# Notebook: redesigning a nanobody against a DUF4279 domain-containing protein

## The starting design

The target is a DUF4279 domain-containing protein from Mesorhizobium, possibly one domain of it. The binder is a nanobody of 114 residues. All structures and binding outcomes below come from computation; none has been measured.

Target sequence: MSPRPSLRFFGDTLDPQEISRQLACAPTTAERKGDLMGPKRNIIARTGGWKLSFVEGQGDQLDRQISRLLAATVASSEVWKHLTQAFEADVFCGVWLDEPMQGLSLEPATLAELGLRGLRLELDIYYSDPTDPEE

Starting binder sequence: QVQLVETGGGLVQPGGSLRLSCTASGFDVDYFRITWYRQAPGKQRELVAVIYPFGGPTNYTDSVRGRFTISRDNTKNMVYLQMNSLKPEDTAVYYCNVRNSSSWGQGTQVTVSS

Predicted starting complex, target first:
């Protein structure tokens, strides 16, 4: 499995430039509520969003990718508390299993970094059996 | 404000079809896992179908696999459940939900009866 986590903030009043300033980090994608999105610009953003996806180190375990993702930001604990109280925030990852049953682990330090920042870890875990017609 | 509103239910004969709609406001449906559930009288709410974000896969409970199709329309911010070959056992109130939220809409009643 090759997980790629994203740091995400959502909210109706979200100003992407302000999030970037407070985290000292530019997002991969961002929008204000009402912005036009998509390749045809025909999707209206139903809320504001700020998302950072980190591609460097593909093939690493999820734990290391989360640590690297968070290390791309520079902010005090007070800034993090303010942001995660003001906005819906998570670290999101789609986890595509190679086998029907697999496990993963996060080290205590990684869990502490998420918890101290007030970040939910959101995992969408799935497996596609090659014989399954679902896809 | 995050809301999901279910529509499209009704009375249909066995073998018939219905399309349920889940209209989302306050969030973009492409960013989150959306799940259809159903609840028959006297029974627990059960998972029916799931669609994962960003062009991700879909999955179904065994009793509806091959008969129901879940899909997403980002331009309308909607998720659909196409229900074909309906059986009396499909009679239930159908709900859509985001990320296993504890917040539920009113649902939409589907009744399959001769």
């Amino acid at each position: 499995m090759s997980p790629r986590p994203s740091l995400r903030f959502f909210g109706d009043t979200l100003d992407p430039q302000e999030i970037s300033r407070q985290l000292a980090c530019a997002p991969t994608t961002a929008e204000r509520k009402g912005d036009l999105m998509g390749p045809k610009r025909n999707i209206i953003a139903r809320t504001g969003g700020w998302k950072l996806s980190f591609v460097e180190g593909q093939g690493d375990q999820l734990d290391r990718q989360i640590s690297r993702l968070l290390a791309a930001t520079v902010a005090s604990s007070e800034v993090w508390k303010h942001l995660t109280q003001a906005f819906e925030a998570d670290v999101f990852c789609g986890v595509w299993l190679d086998e029907p049953m697999q496990g993963l682990s996060l080290e205590p330090a990684t869990l502490a970094e998420l918890g101290l920042r007030g970040l939910r870890l959101e995992l969408d875990i799935y497996y596609s059996d090659p014989t399954d017609p679902e896809e | 404000q995050v809301q999901l509103v279910e529509t499209g239910g009704g009375l249909v004969q066995p073998g018939g079809s219905l399309r349920l709609s889940c209209t989302a406001s306050g969030f973009d449906v492409d960013y989150f896992r959306i799940t259809w559930y159903r609840q028959a009288p006297g029974k627990q709410r059960e998972l029916v179908a799931v669609i994962y974000p960003f062009g991700g896969p879909t999955n179904y409970t065994d009793s509806v696999r091959g008969r129901f199709t879940i899909s997403r329309d980002n331009t309308k911010n909607m998720v659909y459940l196409q229900m074909n070959s309906l059986k009396p056992e499909d009679t239930a109130v159908y709900y859509c939900n985001v990320r296993n939220s504890s917040s539920w809409g009113q649902g939409t009643q589907v009744t399959v009866s001769s």

Residues are numbered sequentially along each chain, so binder numbers may differ from antibody schemes.

In the starting model, the binder lies mainly against target strands. In CDR1, Asp28 contacts the target's Ala45 and Arg46, Tyr31 and Phe32 meet its Phe10, and Arg33 forms salt bridges with its Glu122 and Asp124. In CDR2, Tyr52 rests on the target's Asp124 and Tyr126, Pro53 and Phe54 on its Phe92, and Pro57 mainly on its Tyr126. CDR3 adds Arg99, which pairs with the target's Glu88 and Asp90. Framework residues Asn74, Thr75 and Asn77 touch the target's Ile43, Asn42 and Arg46.

Each variant is built on the template, the best design so far.

## 1. Asp28→Glu

Asp28, in CDR1, lies against the target's Ala45 and Arg46 and hydrogen-bonds to the backbone of Arg46. It also sits near the target's Glu31, which carries the same charge.

With the template as the baseline, Asp28→Glu is predicted to lower affinity for the target by a large margin. The template stays as it was.

The model no longer places the binder confidently, so Glu28 has no contacts to read. The charge is unchanged, so the longer side chain may be what fits poorly.

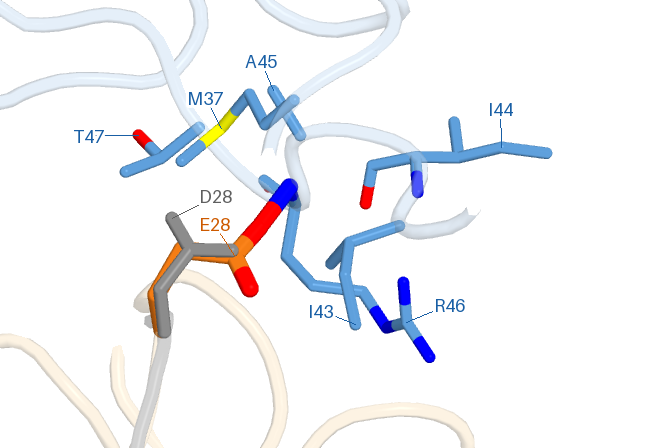
Asp28→Glu, with the old side chain in gray, the new one in orange and target residues, including Ala45 and Arg46, in blue. Dashes in these pictures mark polar contacts in a single prediction; the discussion ignores those that don't recur across predictions.

## 2. Gly26→Leu with Arg33→Phe

Both residues are in CDR1. Gly26 only grazes the target's Arg46 and Thr47. Arg33 forms salt bridges with the target's Glu122 and Asp124 and lies against Asp124.

Adding Gly26→Leu and Arg33→Phe should make binding much weaker, according to the model. The template is unchanged.

No reliable placement emerges for either new residue. Phe33 cannot pair with the two acids, a likely part of the problem, though the variant doesn't separate the two mutations.

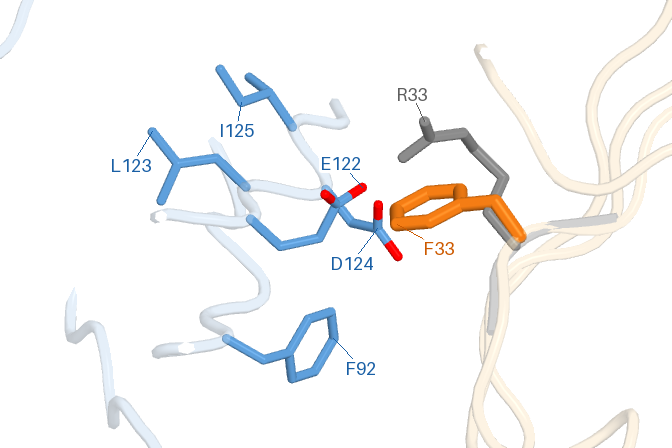
Arg33→Phe, with the variant laid onto the earlier design's pose, near target residues Glu122, Leu123 and Asp124.

## 3. Gly55→Asp

Gly55, in CDR2, makes no steady contact with the target.

Modelled annotation for Gly55→Asp: affinity-enhancing, by a clear step. Asp55 joins the template.

Asp55 makes no steady contact either, and nearby Phe54 loses its packing on the target's Phe92. The contacts don't explain the predicted gain.

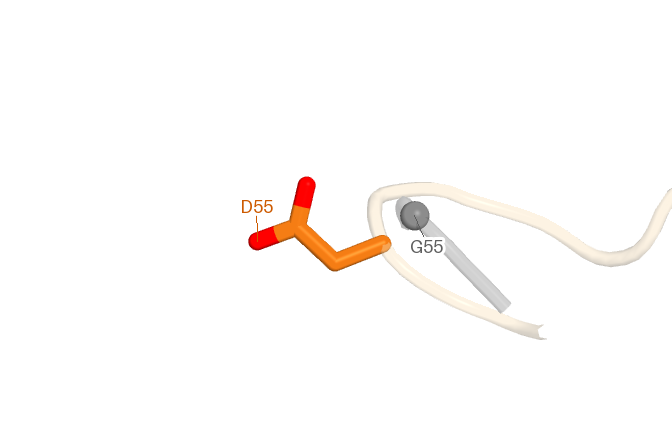
Gly55→Asp, with no target residue close enough to be drawn.

## 4. Phe27→Asp with Asp28→Val

Phe27, in CDR1, lightly touches the target's Arg46 and Thr47. Its neighbor Asp28 still hydrogen-bonds to the backbone of Arg46 and packs against Ala45 and Arg46, close to the target's Glu31.

With Phe27→Asp and Asp28→Val applied, binding to the target is presumably much reduced. Neither mutation is kept.

The model gives no trustworthy pose. Val28 has no polar side chain to replace Asp28's hydrogen bond, which may contribute, but the two changes can't be told apart here.

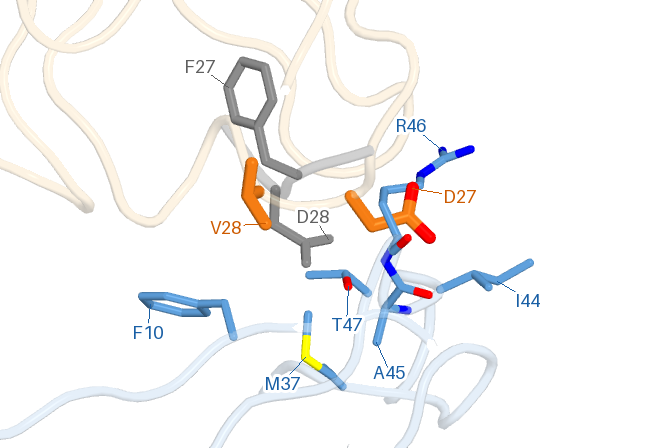
Phe27→Asp and Asp28→Val, with the variant laid onto the earlier design's pose, near target residues Ala45, Arg46 and Thr47.

## 5. Phe32→Leu with Pro57→Trp

Phe32, in CDR1, packs on the target's Phe10. Pro57, in CDR2, packs on the target's Tyr126.

Relative to the template, Phe32→Leu and Pro57→Trp together are predicted to lower affinity sharply. The template stands.

Neither new side chain is placed with confidence. Leu32 gives up an aromatic partner for Phe10 and Trp57 is far bulkier than proline; either could be at fault.

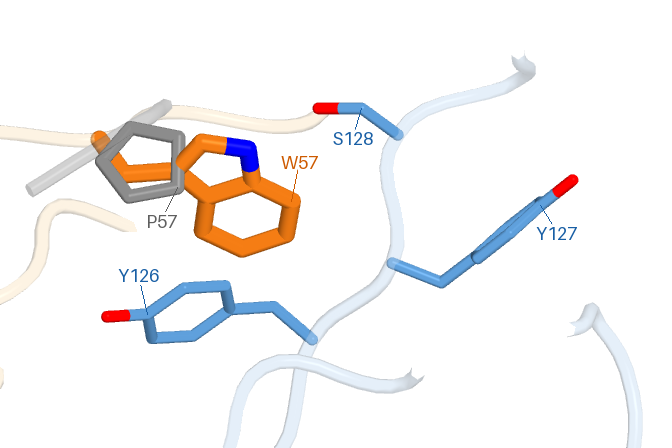
Pro57→Trp, with the variant laid onto the earlier design's pose, near target residues Tyr126, Tyr127 and Ser128.

## 6. Asp28→Asn with Tyr31→Asp

Both sites are in CDR1. Asp28 keeps the contacts described above, including its closeness to the target's Glu31. The binder's Tyr31 packs on the target's Phe10 and Lys51, hydrogen-bonds to Glu31 and Lys51, and makes a backbone hydrogen bond to Arg8.

Adding Asp28→Asn and Tyr31→Asp should make binding tighter, the model suggests, by a clear margin. Both mutations enter the template.

Asn28 keeps the hydrogen bond to the backbone of Arg46 without a negative charge near Glu31. Asp31 keeps the backbone bond to Arg8 and the packing on Phe10, and gains a salt bridge with Lys51. Better-matched charges are a plausible reason, with the credit undivided.

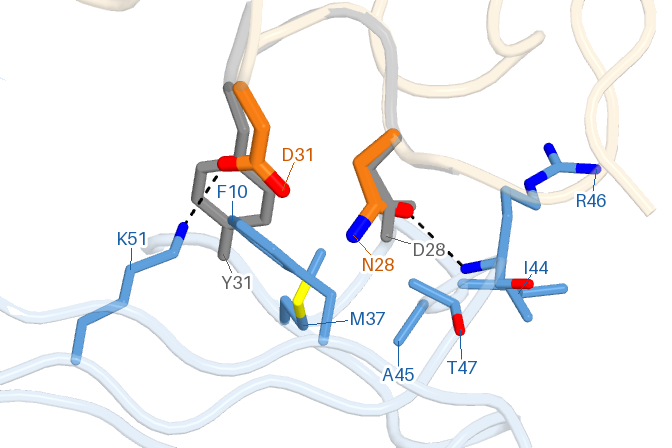
Asp28→Asn and Tyr31→Asp, near target residues Phe10, Arg46 and Lys51.

## 7. Phe27→Asn with Asp31→Ile

Phe27 still only skims the target's Arg46 and Thr47. Asp31 holds its salt bridge with Lys51, its backbone bond to Arg8 and its packing on Phe10.

Modelled annotation for Phe27→Asn plus Asp31→Ile: strongly affinity-reducing. The template is retained.

There is no dependable pose to inspect. Ile31 cannot form a salt bridge with Lys51, which probably hurts, although Asn27 may share the blame.

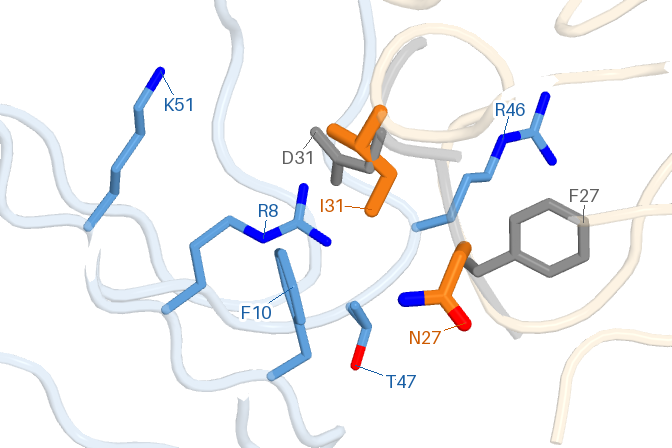
Phe27→Asn and Asp31→Ile, near target residues Arg8, Phe10 and Lys51.

## 8. Asn28→Asp with Pro57→Gly

Asn28 packs on the target's Arg46 and hydrogen-bonds to its backbone. Pro57 packs on the target's Trp96 and Tyr126.

With Asn28→Asp and Pro57→Gly applied, binding to the target is presumably reduced, clearly but not drastically. The template keeps Asn28 and Pro57.

Asp28 recovers its packing on Ala45 and keeps the bond to Arg46, but again sits near the like-charged Glu31. Gly57 has no steady contact. Charge crowding and lost packing are both possible causes.

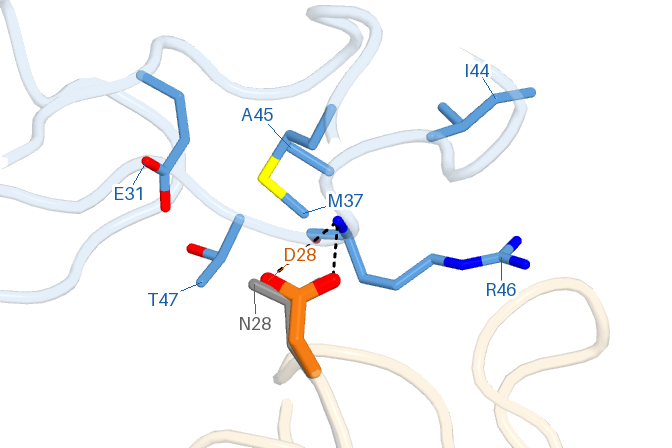
Asn28→Asp, near target residues Glu31, Ala45 and Arg46.

## 9. Asp31→Tyr

This variant changes position 31 alone, with Asn28 in place. Asp31 pairs with the target's Lys51, packs on Phe10 and makes a backbone hydrogen bond to Arg8.

Against the template, Asp31→Tyr is predicted to lower affinity for the target. Asp31 stays.

Tyr31 keeps the Arg8 and Phe10 contacts and hydrogen-bonds to the target's Glu31, but the salt bridge with Lys51 is gone. Elsewhere, Asn28 gains a bond to the backbone of Ile44, while Thr75 loses its backbone bond to Arg46. The missing salt bridge is the likeliest reason.

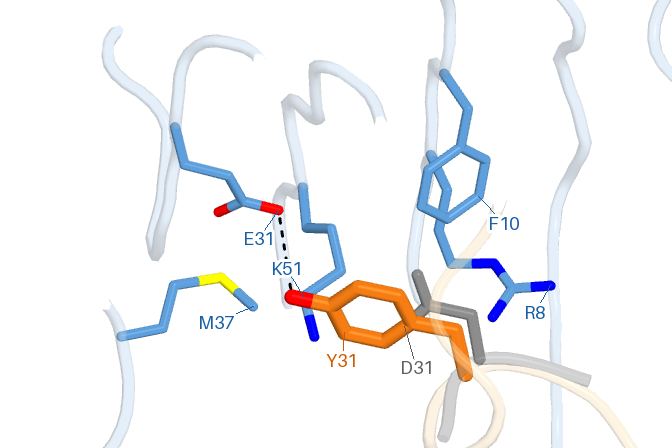
Asp31→Tyr, near target residues Arg8, Phe10, Glu31 and Lys51.

## 10. Tyr52→Asn with Arg99→Ser

Tyr52, in CDR2, packs on the target's Asp124 and Tyr126. Arg99, in CDR3, packs on the target's Glu122, with the like-charged Arg120 nearby.

Adding Tyr52→Asn and Arg99→Ser should make binding weaker, by the model's estimate. The template is unchanged.

Asn52 touches only Tyr126, Ser99 has no steady contact, and Arg33 loses its salt bridge with Glu122. Smaller side chains probably give up useful surface, but the pair cannot be untangled.

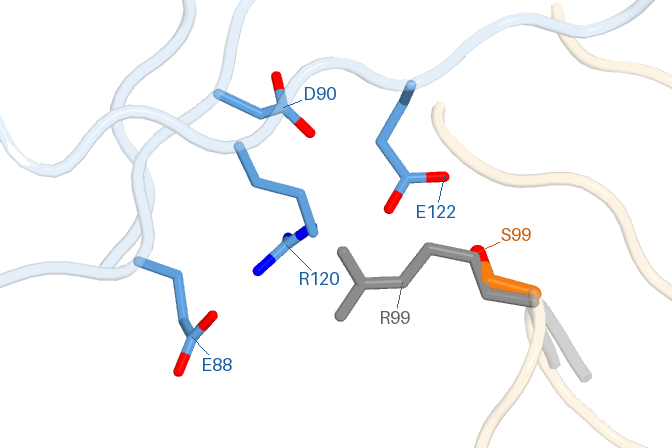
Arg99→Ser, near target residues Glu88, Asp90, Arg120 and Glu122.

## 11. Asp31→Leu

Position 31 is again changed alone. Asp31 offers the same salt bridge with Lys51, backbone bond to Arg8 and packing on Phe10.

Modelled annotation for Asp31→Leu: affinity-reducing, with a large drop. Asp31 remains in the template.

The predicted pose is too uncertain to give contacts. Leucine has neither charge nor polarity to offer Lys51, a likely reason for the loss.

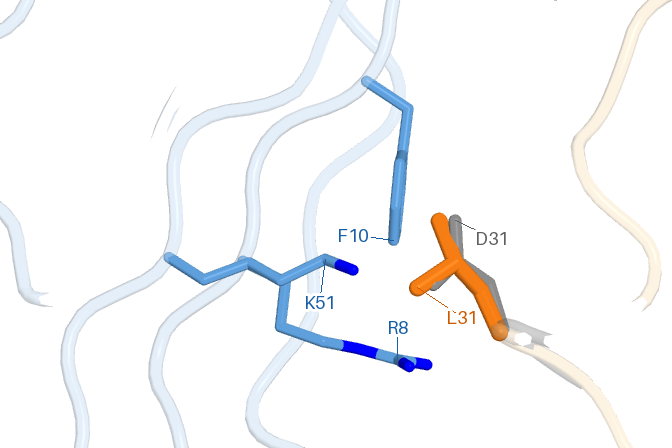
Asp31→Leu, with the variant laid onto the earlier design's pose, near target residues Arg8, Phe10 and Lys51.

## 12. Phe27→Gln

Phe27 is changed alone. It makes only glancing contact with the target's Arg46 and Thr47.

With Phe27→Gln applied, binding to the target is presumably reduced. Phe27 is kept.

Gln27 makes the same slight contact with the same two residues, so the interface doesn't account for the predicted loss.

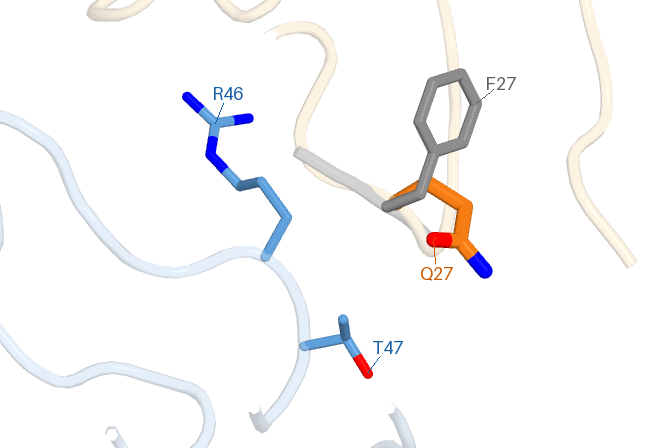
Phe27→Gln, near target residues Arg46 and Thr47.

## 13. Arg33→Lys

Arg33 forms salt bridges with the target's Glu122 and Asp124 and packs on Asp124.

With the template as the baseline, Arg33→Lys is predicted to keep affinity about the same. The mutation is not carried forward.

Lys33 still packs on Asp124, though neither salt bridge appears in the model. Its retained positive charge beside two acids may be enough to compensate.

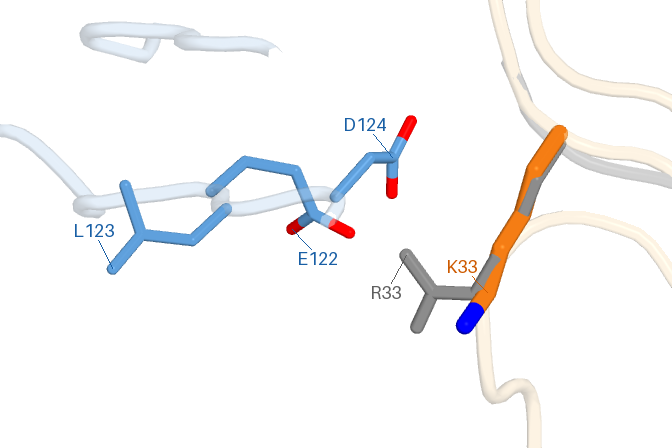
Arg33→Lys, near target residues Glu122, Leu123 and Asp124.

## 14. Pro53→Ala

Pro53, in CDR2, packs on the target's Phe92.

Adding Pro53→Ala to the binder should make binding tighter, the model predicts, by a clear step. Ala53 joins the template.

Ala53 still packs on Phe92 and gains a backbone hydrogen bond to Asp124. Arg33 now also bonds to the backbone of Leu123, and Tyr52 to that of Ile125. Proline's ring limits backbone hydrogen bonding, so removing it may help.

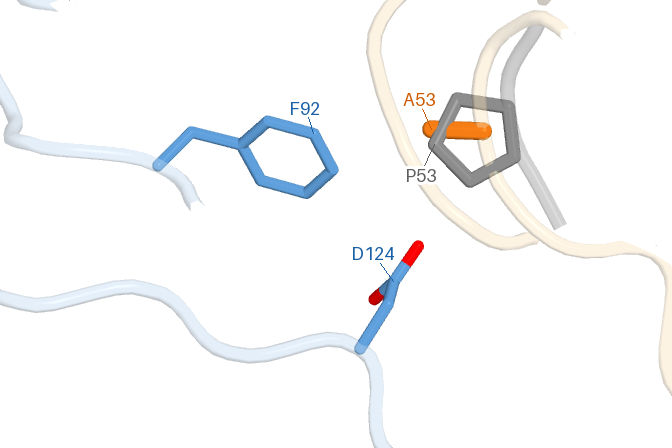
Pro53→Ala, near target residues Phe92 and Asp124.

## 15. Arg33→Asn

Arg33 now combines salt bridges to the target's Glu122 and Asp124 with a hydrogen bond to the backbone of Leu123 and packing on Asp124.

Modelled annotation for Arg33→Asn: affinity-reducing, by a large margin. Arg33 stays.

The binder shifts on the target. Asn33 hydrogen-bonds to Asp124 and Tyr126, but Ala53 loses both its contacts and Tyr52 its bond to Ile125. Asparagine is polar but uncharged, so it probably answers the acids less well.

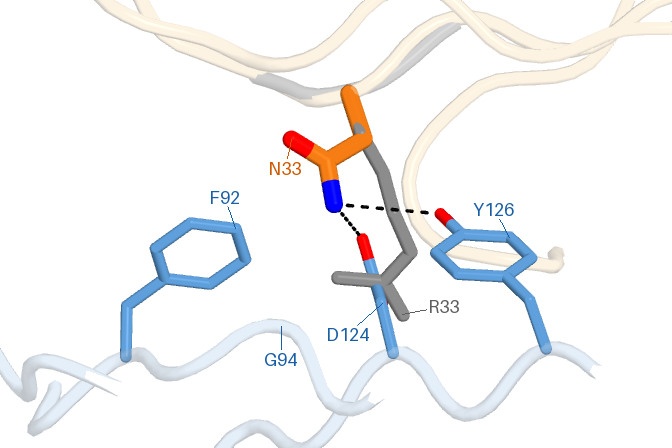
Arg33→Asn, with the old binder laid onto the new pose, near target residues Phe92, Asp124 and Tyr126.

## 16. Pro57→Arg with Arg99→Asp

Pro57 packs on the target's Tyr126. Arg99 has a salt bridge with the target's Glu88 and packs on Glu122, near Arg120.

With Pro57→Arg and Arg99→Asp applied, binding to the target is presumably reduced. Neither mutation is adopted.

Arg57 packs on both Trp96 and Tyr126. Asp99 still touches Glu122 but now sits near two like charges, Glu122 and Asp124, and has lost the Glu88 salt bridge. That repulsion is a reasonable suspect, though the mutations came together.

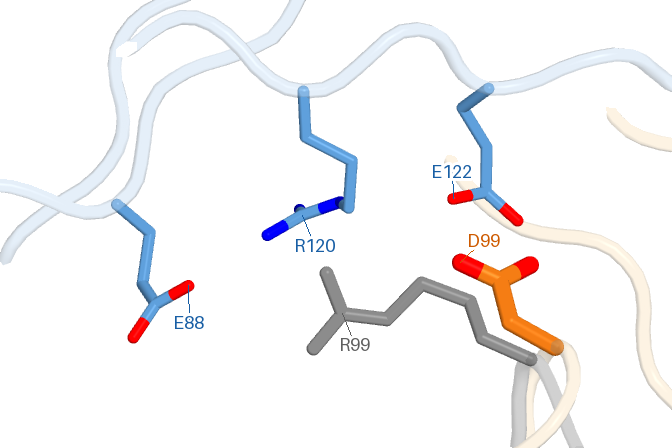
Arg99→Asp, near target residues Glu88, Arg120 and Glu122.

## 17. Phe27→Trp with Phe32→Tyr

Phe27 lightly touches the target's Arg46 and Thr47, and Phe32 packs on the target's Phe10.

Relative to the template, Phe27→Trp and Phe32→Tyr together are predicted to lower affinity. Both phenylalanines stay.

Trp27 and Tyr32 make the same contacts as the residues they replace, so the contacts leave this loss unexplained.

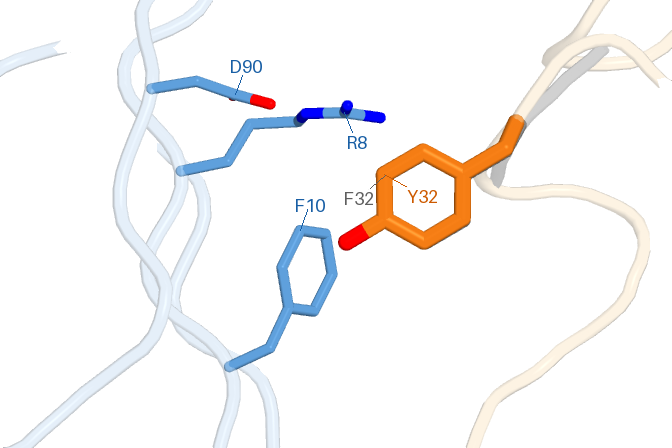
Phe32→Tyr, near target residues Arg8, Phe10 and Asp90.

## The final design

The best design is the template from variant 14. It carries Asp28→Asn, Tyr31→Asp, Pro53→Ala and Gly55→Asp, and is predicted to bind far better than the starting design, with a confident modelled interface.

Final binder sequence: QVQLVETGGGLVQPGGSLRLSCTASGFNVDDFRITWYRQAPGKQRELVAVIYAFDGPTNYTDSVRGRFTISRDNTKNMVYLQMNSLKPEDTAVYYCNVRNSSSWGQGTQVTVSS

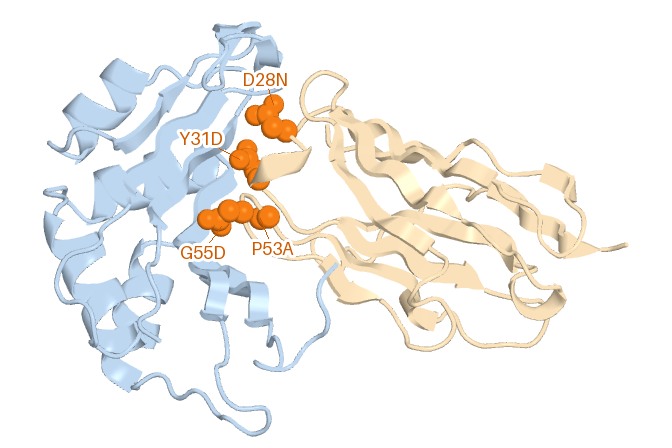
The whole final complex, with the target in pale blue, the binder in pale orange and the side chains that differ from the start as orange spheres.

## What this target wants from a binder

The predictions favor matching charge to each part of the site. Position 31 wants an acid facing the target's Lys51: tyrosine alone is worse and leucine alone far worse. Position 33 wants a positive charge facing Glu122 and Asp124: lysine matches arginine, while asparagine fails badly. Arginine at 99 suits the same acidic side of the target, though its replacements were only tried alongside other changes.

Position 28 appears to want a small polar side chain that reaches the backbone of Arg46. Asparagine is the best found, but its benefit was never isolated from changes elsewhere; glutamate alone is far worse.

In CDR2, alanine is favored over proline at 53, and aspartate over glycine at 55 for reasons the contacts don't show. Tyr52 and Pro57 look worth keeping, on evidence from paired mutations only.

Phenylalanine is the safest choice at 27, where glutamine alone is worse and every paired replacement also loses. It also seems best at 32, against the target's Phe10, though that rests on pairs.

The things to avoid are greasy residues at 31, loss of positive charge at 33 and, more tentatively, new acids near Glu122 and Asp124.